# Mutating a nanobody against a DUF4376 domain protein

The target, a DUF4376 domain-containing protein from Rhizobiaceae: MDIYNYHPDGGEYLGVSAADPDPLNSGAHLAPAFSTIIPPPDEREGFVRRFVDGAWGYSPEGEDETPPTEEPVVSVTMVSAELDRRLALGFDYNFGDERGTHHFGTTPQDMKRWTEEVTPLSQAYINMGQPGGRIGIKTETGPVFVTAAEWQLILLAAGAHRQPIYQAYFTLKDMAPIPADFATNPAYWP

The starting binder, a 123-residue nanobody: QVQLVESGGGLAKPGGSLRLSCVATGTLLDFGDVGWYRQAPGKDRELVAEISFYDDTKYADSVKGRFTISRDDAKNAVYLQMSDLKSEDTAVYYCNIDFSKAGGFFVDNADYWGQGTRVTVSS

Computed backbone of the complex, before any changes:
Amino acid sequence: MDIYNYHPDGGEYLGVSAADPDPLNSGAHLAPAFSTIIPPPDEREGFVRRFVDGAWGYSPEGEDETPPTEEPVVSVTMVSAELDRRLALGFDYNFGDERGTHHFGTTPQDMKRWTEEVTPLSQAYINMGQPGGRIGIKTETGPVFVTAAEWQLILLAAGAHRQPIYQAYFTLKDMAPIPADFATNPAYWP
Amino acid sequence: QVQLVESGGGLAKPGGSLRLSCVATGTLLDFGDVGWYRQAPGKDRELVAEISFYDDTKYADSVKGRFTISRDDAKNAVYLQMSDLKSEDTAVYYCNIDFSKAGGFFVDNADYWGQGTRVTVSS
Repeated sequence: MDIYNYHPDGGEYLGVSAADPDPLNSGAHLAPAFSTIIPPPDEREGFVRRFVDGAWGYSPEGEDETPPTEEPVVSVTMVSAELDRRLALGFDYNFGDERGTHHFGTTPQDMKRWTEEVTPLSQAYINMGQPGGRIGIKTETGPVFVTAAEWQLILLAAGAHRQPIYQAYFTLKDMAPIPADFATNPAYWP
Repeated sequence: QVQLVESGGGLAKPGGSLRLSCVATGTLLDFGDVGWYRQAPGKDRELVAEISFYDDTKYADSVKGRFTISRDDAKNAVYLQMSDLKSEDTAVYYCNIDFSKAGGFFVDNADYWGQGTRVTVSS
């Protein structure tokens, strides 16, 4: 499926790519932002094609009437994408014994496995009076075996890691305007 | 990463003794069933002794009364005390931990092996 890329400043058409990862930078290039499935119109001599307000149009080449000084308008969708990126970074958990420290991945796929498989098993062990029941966990730093009771502690640690990230998102999405540096300014995030 | 390291092998005379050690990193040995296996040249690997998660022990008939398996949770270690050694005890000895009785189908491996330690019994 073809997607059509445009510059974040002013919307100038940059080219077409496949919906799969873009090789233009480390495989994420043209993130869901700054692309469209709407094909641009034909080239017109003396004009550049720009995607503005959800549509393609023409601007005169060499007569830059688009003010370069206006910051792009940050949408709630852009802040939501940054929230998702930060929630997916995972967190470190130190067992305090020979297992050491492991980095628990928290991508959507990890959270699906947690929800569908690991957490119900931990709860079943606990409900049957077996908090020492053993569960194998895949982590970014290798497999680790934990008790059902320990899994509950890991879930609390996951919550403590994620809750401040959500709070930052809720604060940012309600600002008027949303700051242009929302993604890179460490003051907004934990 | 789970890693098991055996030590304590070497050369012994018939009737002698050795103590093998298995120490783990990346896991706790008391979370699984830990066994000592051996493989003599040209033979299949065989179970020598096992200590279960519940501290039940079992031994191969050929070593009963001569070998003792034990666990030291404080050192994250399992031992095989070998006494009255015979030439037929000559083999590479391996430590194994088996989590297959846990609800651990969420990982690719249910058991882990050490690299082995050589025991030679000769006059």

The target's site combines strands (Arg134 to Lys138, Pro143, Phe145 to Thr147), helical residues (including Glu117, Val118, Leu121 and Glu150) and a loop (Asp97 to Arg99). Numbering is sequential along each chain, not by an antibody scheme.

All structures and binding changes here are predicted, not measured. Each design mutates the best binder so far, the incumbent, and is compared with it. The starting binder has no reliable pose, so its contacts are unknown.

## Phe53Ser/Gly104Pro/Asn109Ser/Tyr112Ser

Serine replaces one CDR2 and two CDR3 residues, while proline restricts the CDR3 backbone. Together they weaken predicted binding. No reliable pose emerges, so contacts cannot explain why.

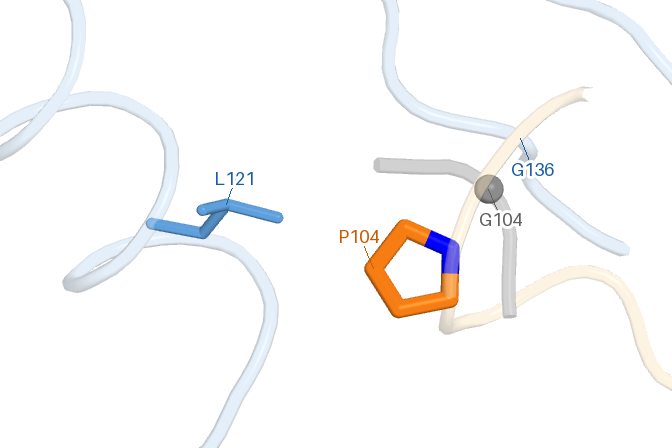
Gly104Pro near target Leu121 and Gly136, with the old side chain gray, the new one orange and target residues blue. Dashes in these pictures mark polar contacts in a single prediction; the discussion ignores those that don't recur across predictions.

## Gly103Val/Ala110Leu

Should these two small CDR3 residues be enlarged, predicted recognition of the target stays about the same. Val103 does rest against target Leu121 and form backbone hydrogen bonds with target Arg134 and Gly136, while Leu110 finds no lasting partner. The starting binder remains the incumbent.

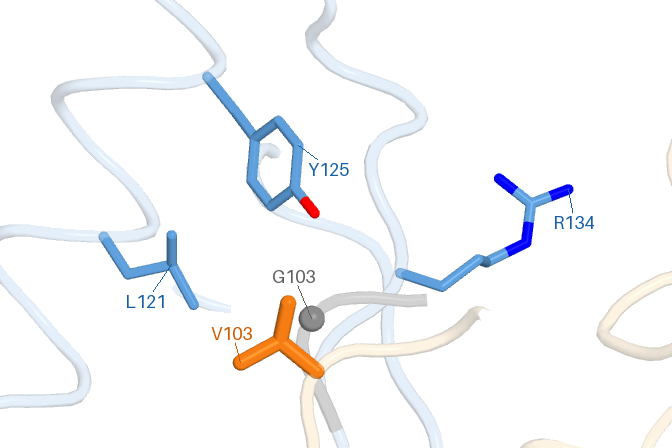
Gly103Val with target Leu121, Tyr125 and Arg134.

## Phe31Asn/Phe99Ser

Phenylalanines in CDR1 and CDR3 become small and polar. Predicted binding is impaired, and the pose remains uncertain. Losing hydrophobic surface may be the cause.

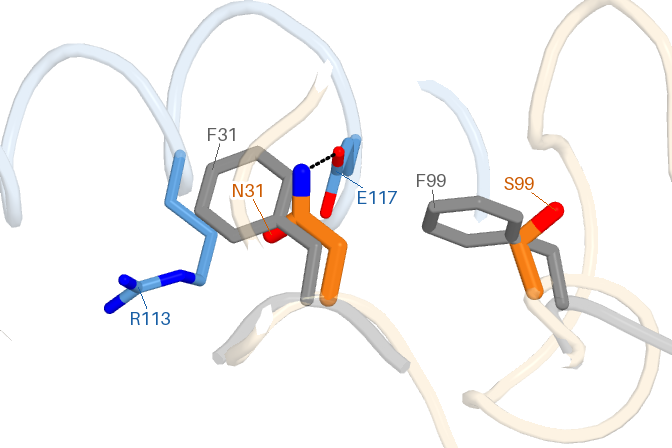
Phe31Asn/Phe99Ser near target Arg113 and Glu117, with the old binder laid onto the new pose.

## Phe31Tyr/Ala110Val

The CDR1 ring gains a hydroxyl, and a CDR3 alanine gains two methyls. Under this variant, the modelled interaction is favoured, and it becomes the incumbent.

Tyr31 lies against target Arg99, Arg134, Phe145, Val146, Thr147 and Glu150, and hydrogen bonds to Glu150. Val110 also meets target Phe145. Tyrosine plausibly suits a patch that offers both ring packing and a carboxylate, though either mutation could supply the gain.

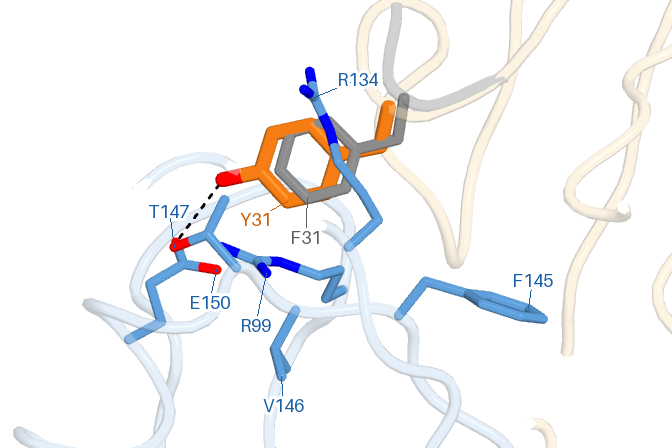
Phe31Tyr among target Arg99, Arg134, Phe145, Val146, Thr147 and Glu150.

## Thr27Ala/Tyr31Lys/Phe99Leu/Phe105Trp

Besides Tyr31, this design replaces binder Phe99, which leans on target Phe145, and Thr27 and Phe105, which only graze the target. Predicted affinity falls sharply, and no reliable pose survives. Lysine could pair with target Glu150, but it lacks a ring and may be repelled by the nearby target arginines.

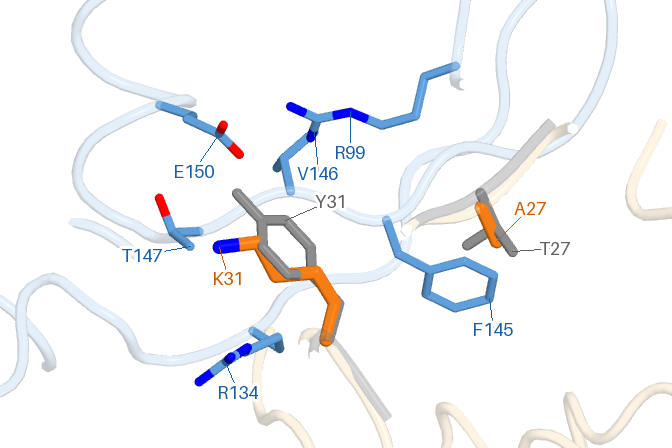
Tyr31Lys and Thr27Ala laid onto the earlier pose, near target Arg99, Phe145 and Glu150.

## Asp30Leu/Val107Thr

Asp30 in CDR1 has a backbone hydrogen bond with target Arg134, and Val107 in CDR3 sits against target Gly136, Ile137, Pro143 and Phe145. The mutations greatly weaken predicted binding and leave the pose unresolved. Threonine's hydroxyl may fit poorly on that nonpolar surface, although the lost aspartate could also matter.

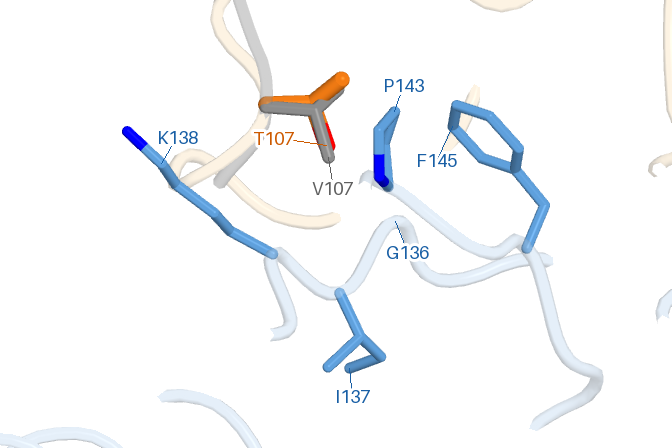
Val107Thr beside target Ile137, Pro143 and Phe145.

## Leu28Trp/Tyr31Lys/Phe99Ile/Phe105Met

Leu28 in CDR1 contacts target Asp97 and Arg99, and the other three positions are those recently tried. With these mutations, predicted recognition deteriorates severely, without a dependable pose. Both rings against target Phe145 are again removed, a possible shared cause.

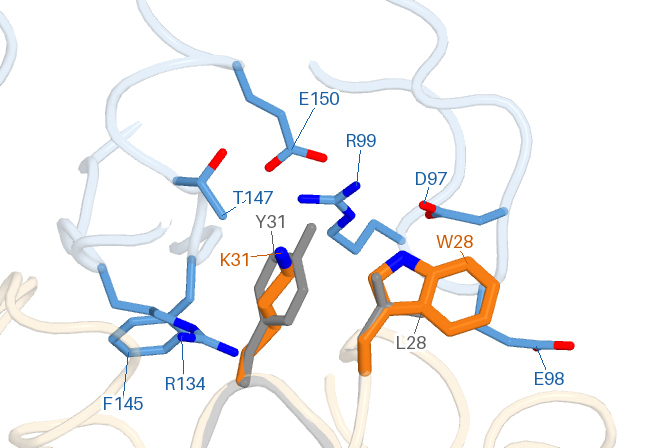
Tyr31Lys and Leu28Trp laid onto the earlier pose, near target Asp97, Arg99 and Glu150.

## Gly26Ala/Tyr31Phe

In CDR1, Gly26 shares a backbone hydrogen bond with target Glu98, and Tyr31 bonds to target Glu150. Predicted binding is heavily impaired, and the pose becomes uncertain. Phenylalanine keeps the ring but drops the hydroxyl, suggesting that the Glu150 bond matters. Alanine might also strain a backbone shape that needs glycine.

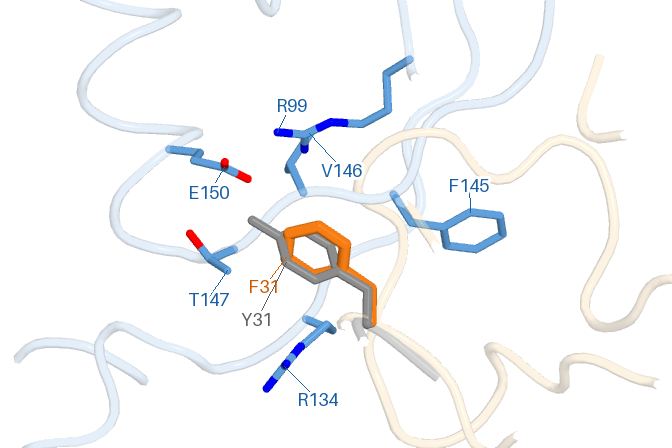
Tyr31Phe laid onto the earlier pose, near target Phe145 and Glu150.

## Leu28Arg/Asp30Tyr/Phe99Ile/Phe106Tyr

Three familiar contact positions change along with Phe106 in CDR3, which contacts target Glu117, Val118 and Ile135 and pairs backbones with target Gly136. The modelled interaction is strongly disfavoured, with no reliable pose. Placing arginine beside target Arg99, or losing the binder's Phe99 ring, could be responsible.

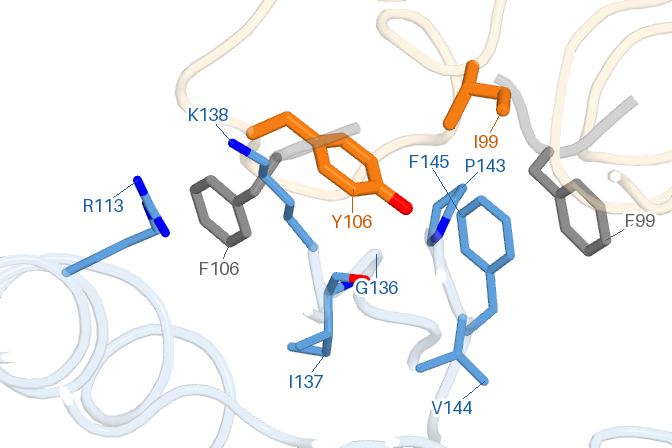
Phe106Tyr and Phe99Ile near target Gly136, Pro143 and Phe145.

## Leu28Ile/Asp30Gln/Phe105Asn/Phe106Tyr

Leu28, Asp30 and Phe106 are changed again, along with Phe105, which just brushes target Gly136. Predicted affinity improves, making this the incumbent.

Ile28 keeps target Asp97 and Arg99, Gln30 has no steady partner, and Asn105 and Tyr106 touch the target only lightly. Binder Gly103 trades a hydrogen bond with target Tyr125 for backbone pairing with target Gly136. Binder Tyr31 and Tyr112 lose target Arg99 and Phe145, respectively. CDR3 seems to settle differently, but the contacts do not clearly explain the gain.

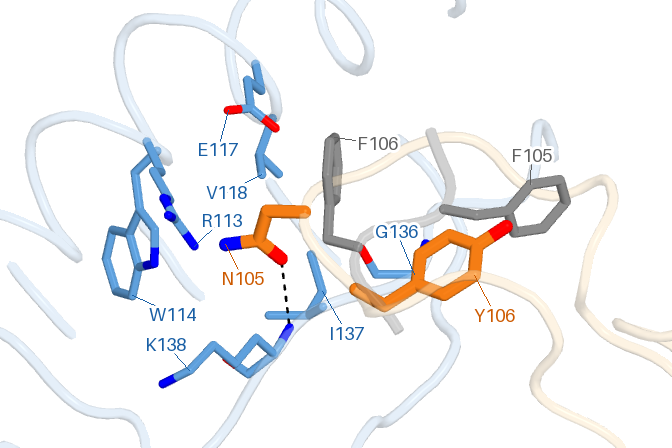
Phe106Tyr and Phe105Asn near target Glu117, Gly136 and Lys138.

## Gly32Lys/Asp98Thr

Gly32 in CDR1 skims target Arg134, while binder Asp98 in CDR3 has no stable target contact. These mutations greatly weaken predicted binding, and the pose is lost. Lysine may crowd or repel the target arginine, or the aspartate may help shape CDR3.

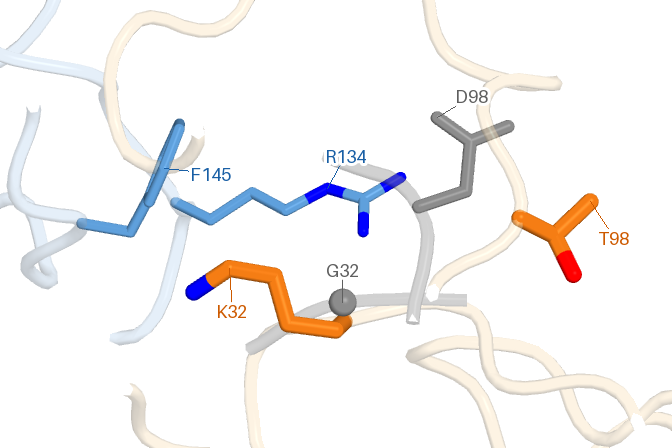
Gly32Lys/Asp98Thr laid onto the earlier pose, with target Arg134 and Phe145.

## Tyr31Arg/Gly32Tyr/Phe99Arg/Ala102Tyr

All four binder residues touch target Arg134, Phe145 or both. Should they be replaced this way, predicted recognition deteriorates sharply, leaving no trustworthy pose. Two rings give way to positive charges and two tiny residues become bulky, so repulsion and crowding are both plausible.

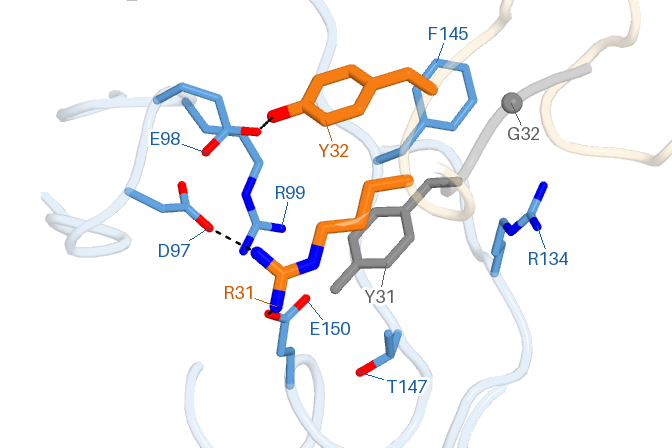
Tyr31Arg and Gly32Tyr near target Arg134, Phe145 and Glu150.

## Thr27Ala/Phe53Ser/Lys101Tyr/Asn105Thr

Phe53 in CDR2 rests on target Arg134, while the other three residues make glancing contacts. Predicted binding is severely impaired, although a pose persists.

Ser53 hydrogen bonds to target Arg134, Tyr101 finds no steady partner, and Ala27 and Thr105 remain peripheral. Binder Tyr31 loses target Val146. A hydrogen bond may be poor compensation for a ring against arginine, but no design isolates that exchange.

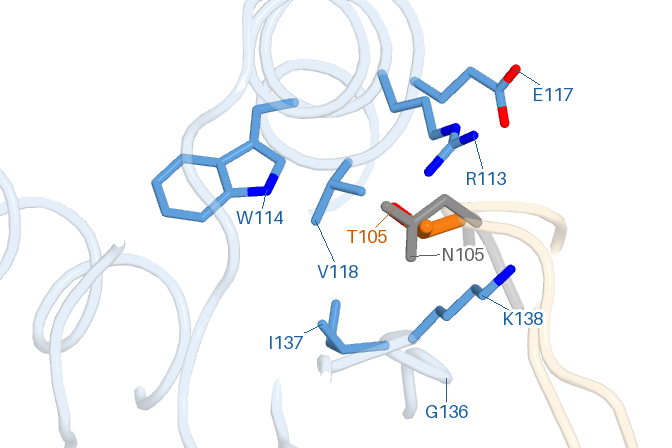
Asn105Thr near target Glu117, Val118, Gly136 and Lys138.

## Ala102Ile/Gly103Pro

In CDR3, Ala102 contacts target Arg134 and Phe145, and Gly103 pairs backbones with target Gly136. Under this variant, the modelled interaction is strongly favoured, and it becomes the incumbent.

Ile102 adds target Ile135 to its contacts, while Pro103 reaches target Leu121 and keeps the backbone bond. Binder Tyr106 and Asp108 now meet target Pro143. Isoleucine probably fills nonpolar space, and proline may hold the loop in a shape suited to the strand.

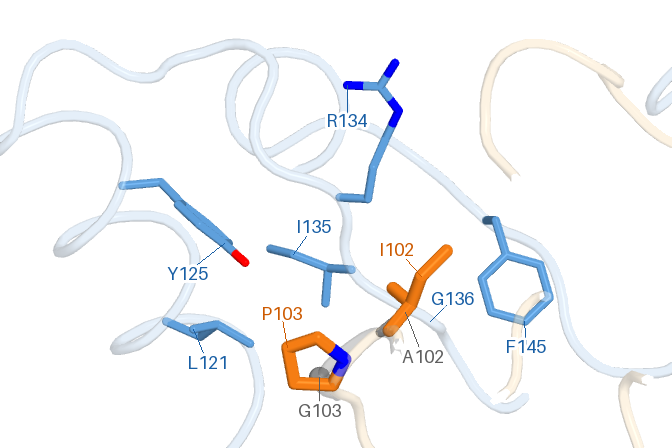
Gly103Pro and Ala102Ile with target Leu121, Ile135, Gly136 and Phe145.

## Gly26Arg/Ile102Val/Gly104His/Asn105Ile

Gly26 bonds to target Glu98, Ile102 covers target Arg134, Ile135 and Phe145, and Gly104 grazes the strand. Asn105 now contacts target Val118 and hydrogen bonds to the backbone of target Gly136 and Lys138. Predicted affinity drops steeply, and the pose is unresolved. Isoleucine lacks asparagine's amide, valine fills less space, and replacing the glycines may distort both loops.

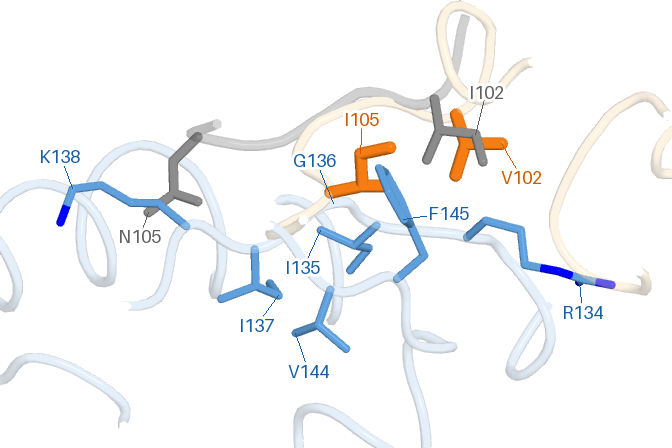
Asn105Ile and Ile102Val laid onto the earlier pose, along target Arg134 to Lys138.

## Gly26Tyr/Ile102Glu/Pro103Ile/Tyr106Arg

Gly26 and the Ile102–Pro103 pair change along with Tyr106, which lies on target Gly136, Pro143 and Phe145. The mutations greatly weaken predicted binding, and no dependable pose remains. Two charges replacing side chains on largely nonpolar surfaces are a likely cause.

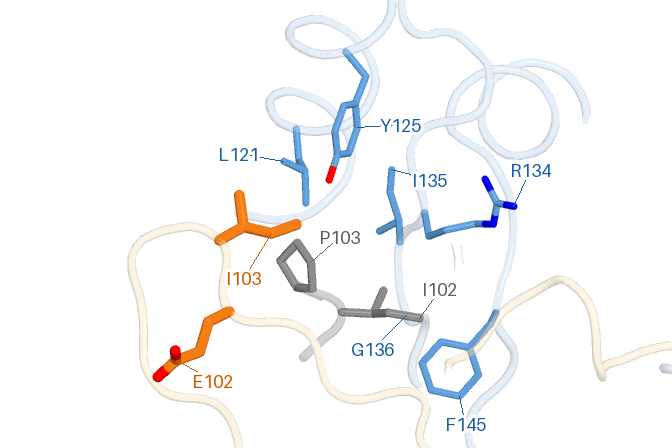
Ile102Glu and Pro103Ile laid onto the earlier pose, near target Leu121, Ile135 and Phe145.

## What the target asks of a binder

The best design carries Phe31Tyr/Ala110Val, Leu28Ile/Asp30Gln/Phe105Asn/Phe106Tyr and Ala102Ile/Gly103Pro. Its interface is confidently modelled, and it is predicted to bind far better than the start.

Its sequence: QVQLVESGGGLAKPGGSLRLSCVATGTILQYGDVGWYRQAPGKDRELVAEISFYDDTKYADSVKGRFTISRDDAKNAVYLQMSDLKSEDTAVYYCNIDFSKIPGNYVDNVDYWGQGTRVTVSS

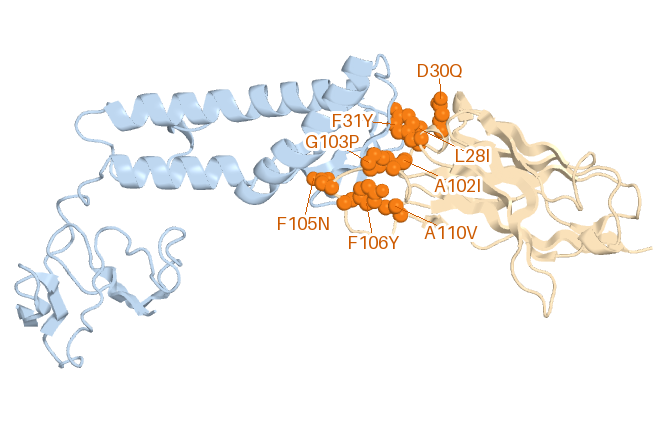
The final complex, with the target pale blue, the binder pale orange and side chains that differ from the start as orange spheres.

The predictions favor aromatic and aliphatic side chains around target Phe145, supplied by binder Tyr31, Phe99, Ile102, Tyr106 and Val110. Tyr31 also offers a hydrogen bond to target Glu150. Along the target strand, they favor binder Pro103 against Leu121 and a small polar Asn105, both pairing backbones with Gly136. At the edges, binder Gly26 and Ile28 hold the target's Asp97 to Arg99 loop, and Phe53 covers target Arg134.

The predictions disfavor charges at binder positions 31, 99, 102 and 106, larger residues at 26 and 32, and loss of the rings at 53 and 99. Since every design combines mutations, these preferences are inferences rather than isolated effects.